Interviewer: Which surface does this 87-residue minibinder cover on its target, a DUF4332 domain-containing protein from Prochlorococcus?

The target sequence is: MNNKSLLKDLPKNFYQEEKILISNNIKTWDSLLSISDEEINHLIYGSLGSVRNLKRLKCIAYFICTLDIQLNEAALLMHSGLISNKAISRLTPQELVQKTGRFERILRTGRIPIIDLKKAHFLIEKAKKTLLDLPKSY

The starting binder is: SENLSEEERENIRIANTIAEKILNVDSPEDYEKFIKEISKILGKPEEEVKKYFPEEFVKDAKSALNDPDALFIAVDVLQERVEKAKN

This is the structural model for those sequences.
């Protein structure tokens, strides 16, 4: 299945993984999300990339694809310790803002928070909806 | 539908705590306090902790954590060091 979101502009720490994915014709977040743990191990074997980094990119792909969000938003969720839609679905909007905002406040980014209350409400409702529509594989 | 293991989630939490503490390291005295705190968090001797979090790294990490364009890279590097230090 073609995907609307191209896998590009990755942070520099994923450079080796980006090269591996593109050279294996994995060019969209949707296609990355579809690969198995066995395929990850195969792609990494004998390369300069790492299983750790591909799994983290797959986590980012999961949030991009299931929540229809941007790379920086997905990365923020992951680095805030929110690693599944189940975890997000159990939060109030205030709790989600608090968790993602704690990361940004403490690290003094100086930016308007990426996830405000309106966005948090949307993400939580989207996460709940995807859990109702998906079997156990997500 | 777990994208990361329970251990990986815990390492993310620990790394975020370490990132918070790194931002408060402004002197060699602060660095020694930081090492003592991380030693307790990881359950590792201070000398081992210094191996993974030398003072030069802490200075560089602090700088990267204050740079919006380097932030997620810095946090990801910290997560990897936590993983290595726990092994």

Designer: It covers a mostly helical surface that mixes positively charged and hydrophobic side chains, chiefly using its first and fifth helices and its N-terminal loop. All the structures and outcomes here are computed predictions about that interface, not measurements.

Interviewer: In the binder's first helix, E20 forms a salt bridge with target R102 and touches target I106. In its fifth, L71 rests against target F103 and L107. Which way does affinity move with E20Q+L71V?

Designer: Downward, in the prediction, so the starting design remains the incumbent, our best so far. The mutant has no reliable bound arrangement to inspect. Removing a charge or shortening a hydrophobic side chain could each hurt, and the pair cannot tell us which matters.

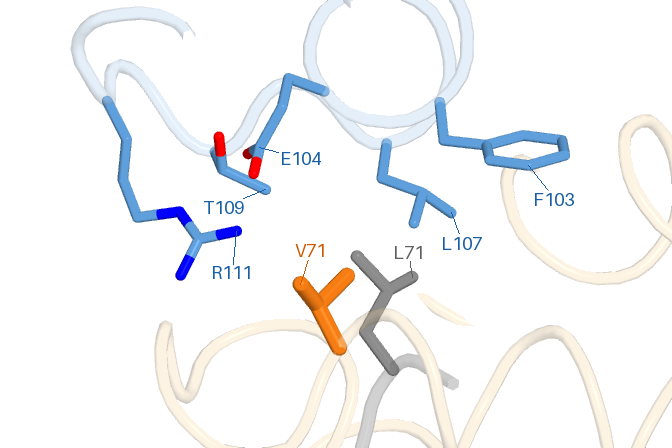
L71V is shown near target F103 and L107, with the old side chain gray, the new one orange and target residues blue. Throughout, dashed lines are the polar contacts of just the one model drawn; some don't hold up in repeat predictions, and the text doesn't count them.

Interviewer: Binder F72, in the fifth helix, nestles against target L76, H79 and F103. Will F72W let the binder engage more strongly?

Designer: No, less strongly, by prediction. Its placement on the target becomes uncertain. Tryptophan's larger double ring may not fit the space that phenylalanine occupies.

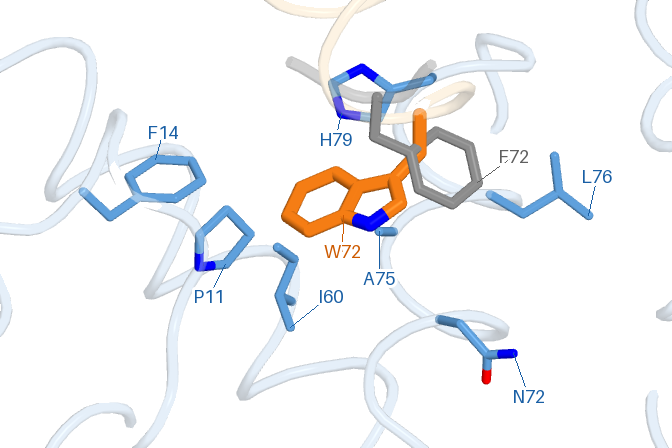
F72W is shown among target A75, L76 and H79.

Interviewer: L4, in the binder's N-terminal loop, touches target I83, while Q79 in its fifth helix hydrogen-bonds to target R56 and H79. Should I expect L4I+Q79L to boost binding?

Designer: No, expect a decline. No dependable complex emerges. Leucine cannot make glutamine's side-chain hydrogen bonds, which is a plausible cause, but the altered branching at position 4 could also contribute.

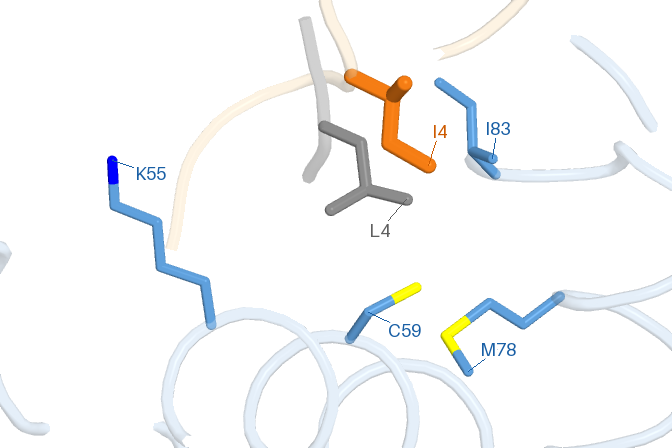
L4I is shown near target M78 and I83, with the mutant laid onto the incumbent's pose.

Interviewer: Binder D76, in the fifth helix, hydrogen-bonds to target N13, touches target H79, and makes both a salt bridge and a backbone hydrogen bond with target R52. Characterise the outcome of D76S.

Designer: Impaired binding is predicted, with no trustworthy docking position. Serine is short and neutral, so it probably cannot replace a carboxylate facing this positively charged patch.

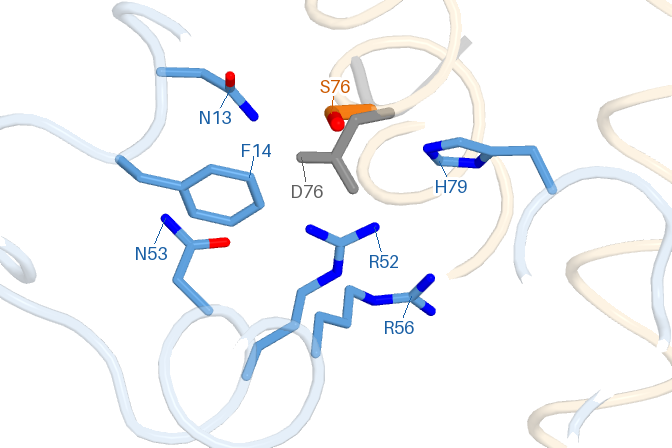
D76S is overlaid on the incumbent's pose near target N13, R52, R56 and H79.

Interviewer: N66, in the binder's fourth helix, only grazes target L107. Is N66K likely to hurt the interaction?

Designer: No, it is predicted to help, and N66K joins the incumbent. The lysine also just brushes target L107, so the contacts do not explain the gain.

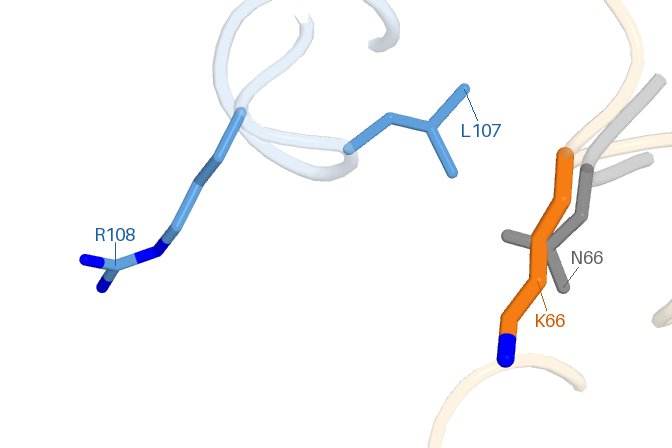
N66K is shown beside target L107 and R108.

Interviewer: Binder N16, in the first helix, hydrogen-bonds to the backbone of target H79 and touches target F103. Would N16W be a gain or a loss?

Designer: A large predicted loss, leaving the bound geometry unclear. A small amide that reaches the target's backbone probably sits in tight quarters, where tryptophan could both break the bond and crowd its neighbours.

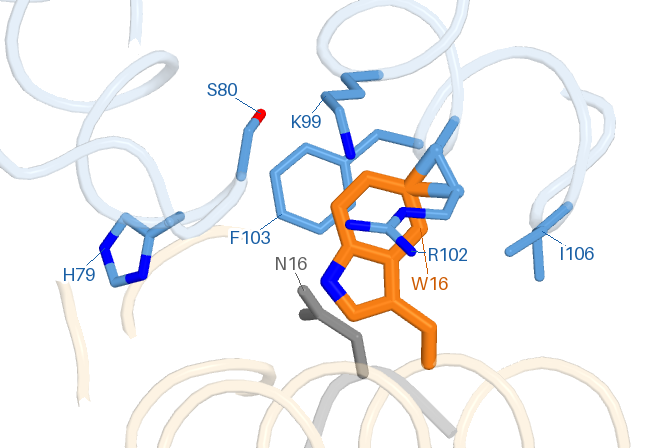
N16W is shown near target H79, S80 and F103.

Interviewer: In the binder's first helix, R9 leans on target I83, while E20 touches target R102 and I106 and pairs with that arginine's charge. Where does affinity go with R9G+E20I?

Designer: Upward, as modelled, and both mutations are carried forward. G9 hardly reaches target I83. I20 gives up the salt bridge but lies against target R102, F103 and I106. Elsewhere, binder L4 gains contact with target R56, binder I12 meets target M78, and binder R13 hydrogen-bonds to the backbone of target G81. Glycine may let the helix settle closer, and isoleucine may suit the hydrophobic patch, but neither can be credited alone.

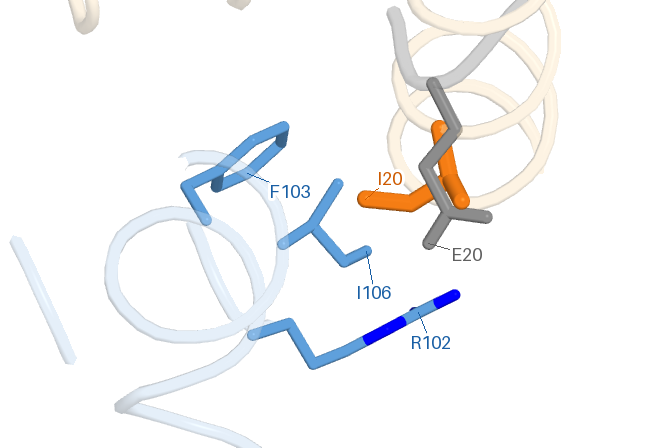
E20I is shown with target R102, F103 and I106.

Interviewer: Binder E6, early in the first helix, makes only glancing contact with target I83. Will E6V make the binder hold more strongly?

Designer: No, about as strongly, by prediction, so the incumbent keeps E6. Valine also only skims target I83, and added hydrophobicity probably offers little when so little is buried.

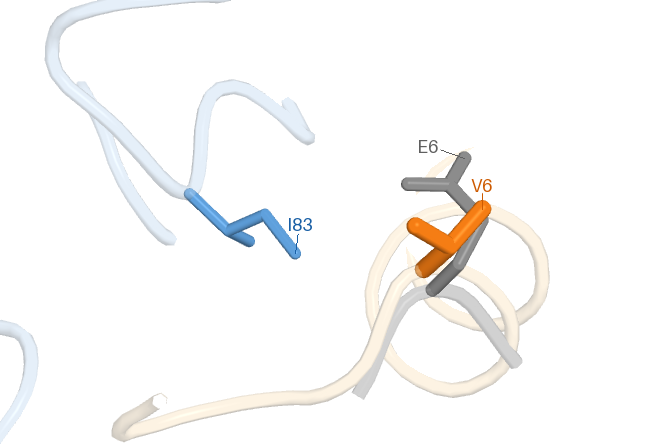
E6V is shown near target I83.

Interviewer: The binder's own E83, in the fifth helix, lies against target R52 and forms a salt bridge with it. Should I expect a boost from E83W?

Designer: No, expect a steep decline. Tryptophan scarcely meets target R52, and binder D76 loses its salt bridge to that arginine too, though it gains contact with target N13. Binder E8 switches its salt bridge from target K55 to R52, and binder I12 leaves target M78. Losing the negative charge probably unsettles the surrounding network.

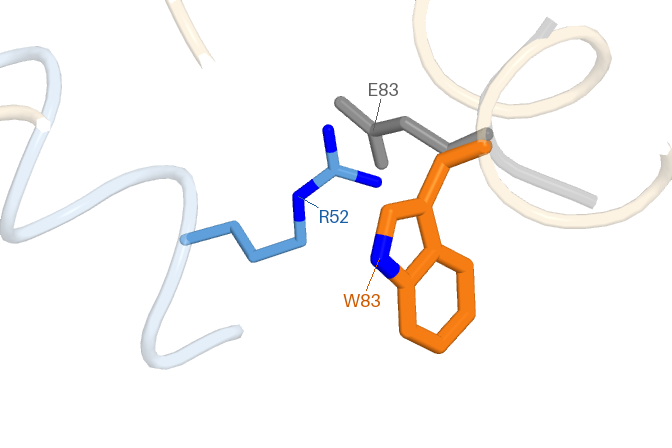
E83W is shown beside target R52.

Interviewer: Starting again from that glutamate paired with target R52, characterise the outcome of E83Y.

Designer: Greatly impaired binding, as computed. Tyrosine does lie against target R52, binder Q79 gains a backbone hydrogen bond with that arginine, and binder D76 gains contact with target N13. But the salt bridge at position 83 disappears, along with those from binder D76 to target R52 and binder E8 to target K55. Ring contact seems a poor substitute for charge pairing here.

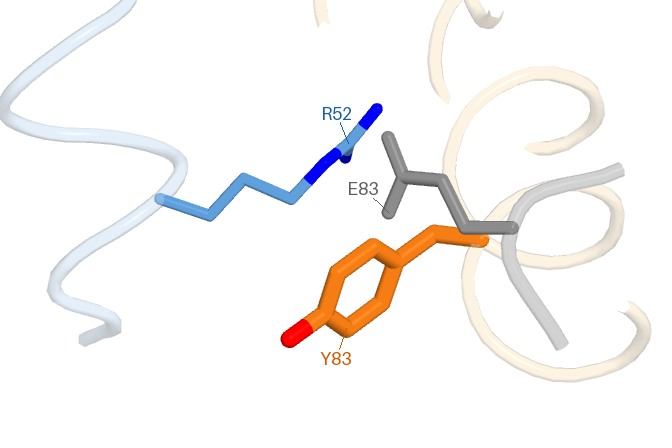
E83Y is shown next to target R52.

Interviewer: Glutamine has nearly the shape of the glutamate that bridges to target R52. Is E83Q likely to hurt?

Designer: Yes, it is predicted to hurt badly. Glutamine hardly touches target R52, binder I12 loses target M78, and binder Q79 loses its hydrogen bond to target H79. Since size barely changes, this points to the missing charge as the problem.

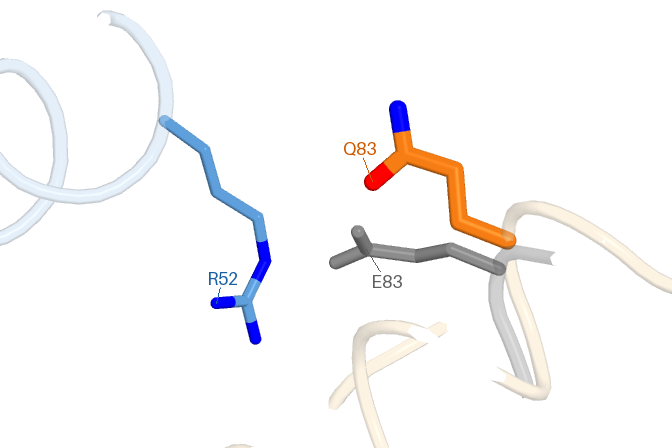
E83Q is shown with target R52.

Interviewer: In the incumbent, N3 of the N-terminal loop rests against target K58 and C59. Would N3E be a gain or a loss?

Designer: Neither one, in the prediction, and N3 stays. Glutamate touches the same residues without forming a salt bridge to target K58. Placing opposite charges near each other does not guarantee that they pair.

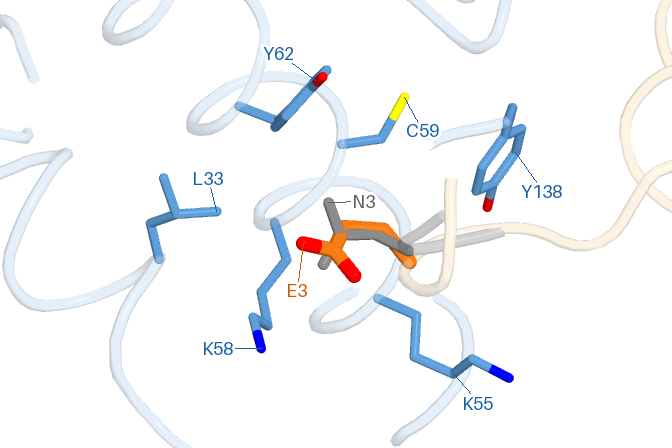
N3E is shown near target K55, K58, C59 and Y62.

Interviewer: Back at binder E83 and its salt bridge with target R52, which direction does affinity take with E83H?

Designer: Downward, as modelled, though less sharply than with the other replacements. Histidine keeps contact with target R52, and binder E8 and E80 both form salt bridges to that arginine, perhaps partly making up for the lost charge. Meanwhile, binder E8 gives up target K55 and binder I12 loses target M78.

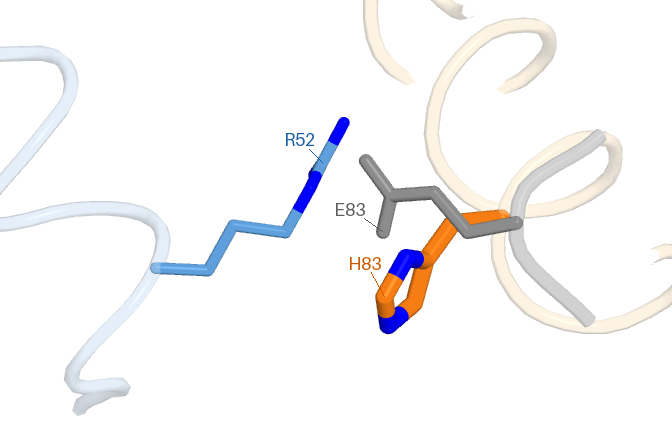
E83H is shown alongside target R52.

Interviewer: Binder L23, in the first helix, sits against target L107. Will L23D let the binder engage more strongly?

Designer: No, the predicted strength is about the same, so the incumbent keeps leucine. Aspartate loses the contact with target L107 and only brushes target I106. The position may lie close enough to the rim for a charge to remain in water.

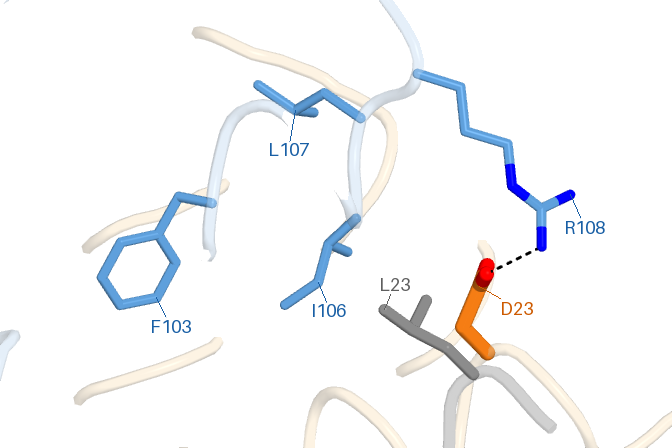
L23D is shown near target F103, I106 and L107.

Interviewer: R13, in the binder's first helix, touches target G81 and hydrogen-bonds to its backbone. Should I expect R13S to boost binding?

Designer: No, expect a decline. Serine barely reaches target G81 and is probably too short to keep the bond. The salt bridge from binder E8 to target K55 also goes, as does the hydrogen bond from binder Q79 to target H79.

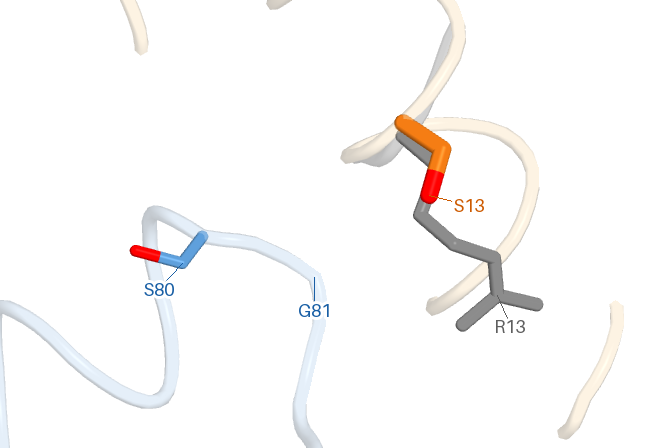
R13S is shown beside target S80 and G81.

Interviewer: Binder G9, in the same helix, has only faint contact with target I83. Characterise the outcome of G9I.

Designer: Severely impaired binding is predicted. Isoleucine does press against target I83, but the binder's N-terminal loop rearranges its contacts. Binder N3 trades target K58 for target Y62 and a hydrogen bond to the backbone of target I83, while binder L4 loses target R56 and C59. Bulk here may prop the binder away from its better fit, so one added contact can cost others.

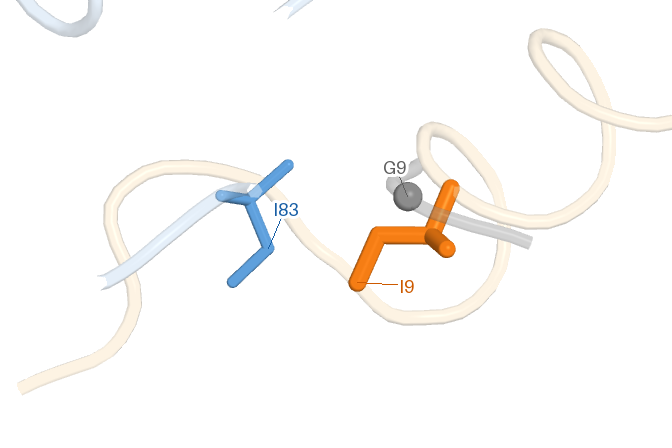
G9I is shown next to target I83.

Interviewer: V75, in the binder's fifth helix, rests on target F103. Is V75L likely to hurt the interaction?

Designer: No, it is predicted to help greatly, and this mutant becomes the incumbent. Leucine still rests on target F103. No new partner explains the gain, but the longer side chain may fill the space beside that ring more completely.

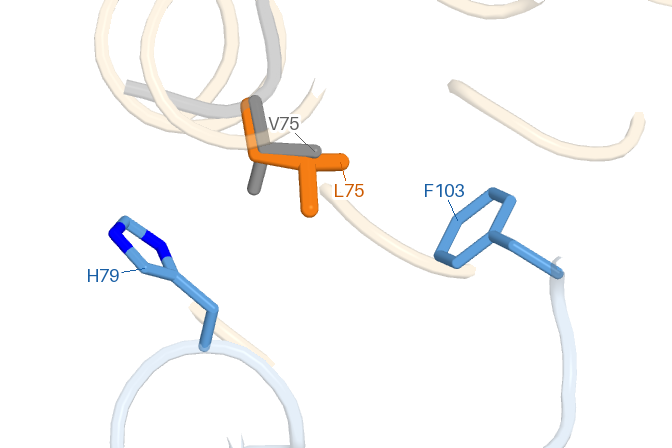
V75L is shown with target H79 and F103.

Interviewer: Which design comes out best overall?

Designer: The one carrying R9G+E20I+N66K+V75L. Its predicted binding is far better than the starting design's, and its interface is modelled with confidence.

Its sequence is: SENLSEEEGENIRIANTIAIKILNVDSPEDYEKFIKEISKILGKPEEEVKKYFPEEFVKDAKSALKDPDALFIALDVLQERVEKAKN

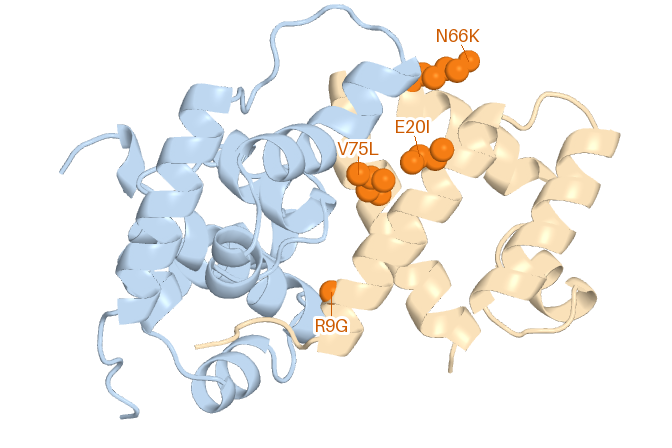
The whole final complex is shown with the target pale blue, the binder pale orange and the side chains that differ from the start as orange spheres.

Interviewer: What does this target want from a binder?

Designer: The predictions favor well-fitted hydrophobic side chains around target F103, most clearly leucine at binder position 75. Binder I20 and L71 share that patch, though the evidence for each comes from paired mutations. Nearby, against target L76 and H79, binder position 72 does better with phenylalanine than tryptophan.

Facing target R52 and R56, the predictions favor negative charge at binder D76 and E83, with binder Q79 supplying hydrogen bonds alongside. In the binder's first helix, they favor R13 and N16, which reach the backbone of target G81 and H79, and glycine over isoleucine at position 9. Lysine helps at binder position 66 for no visible reason, while positions 3, 6 and 23 tolerate the replacements considered.

The changes they argue against are removing the acids that face the target's arginines, shortening binder R13, and adding bulk at binder positions 9, 16 or 72.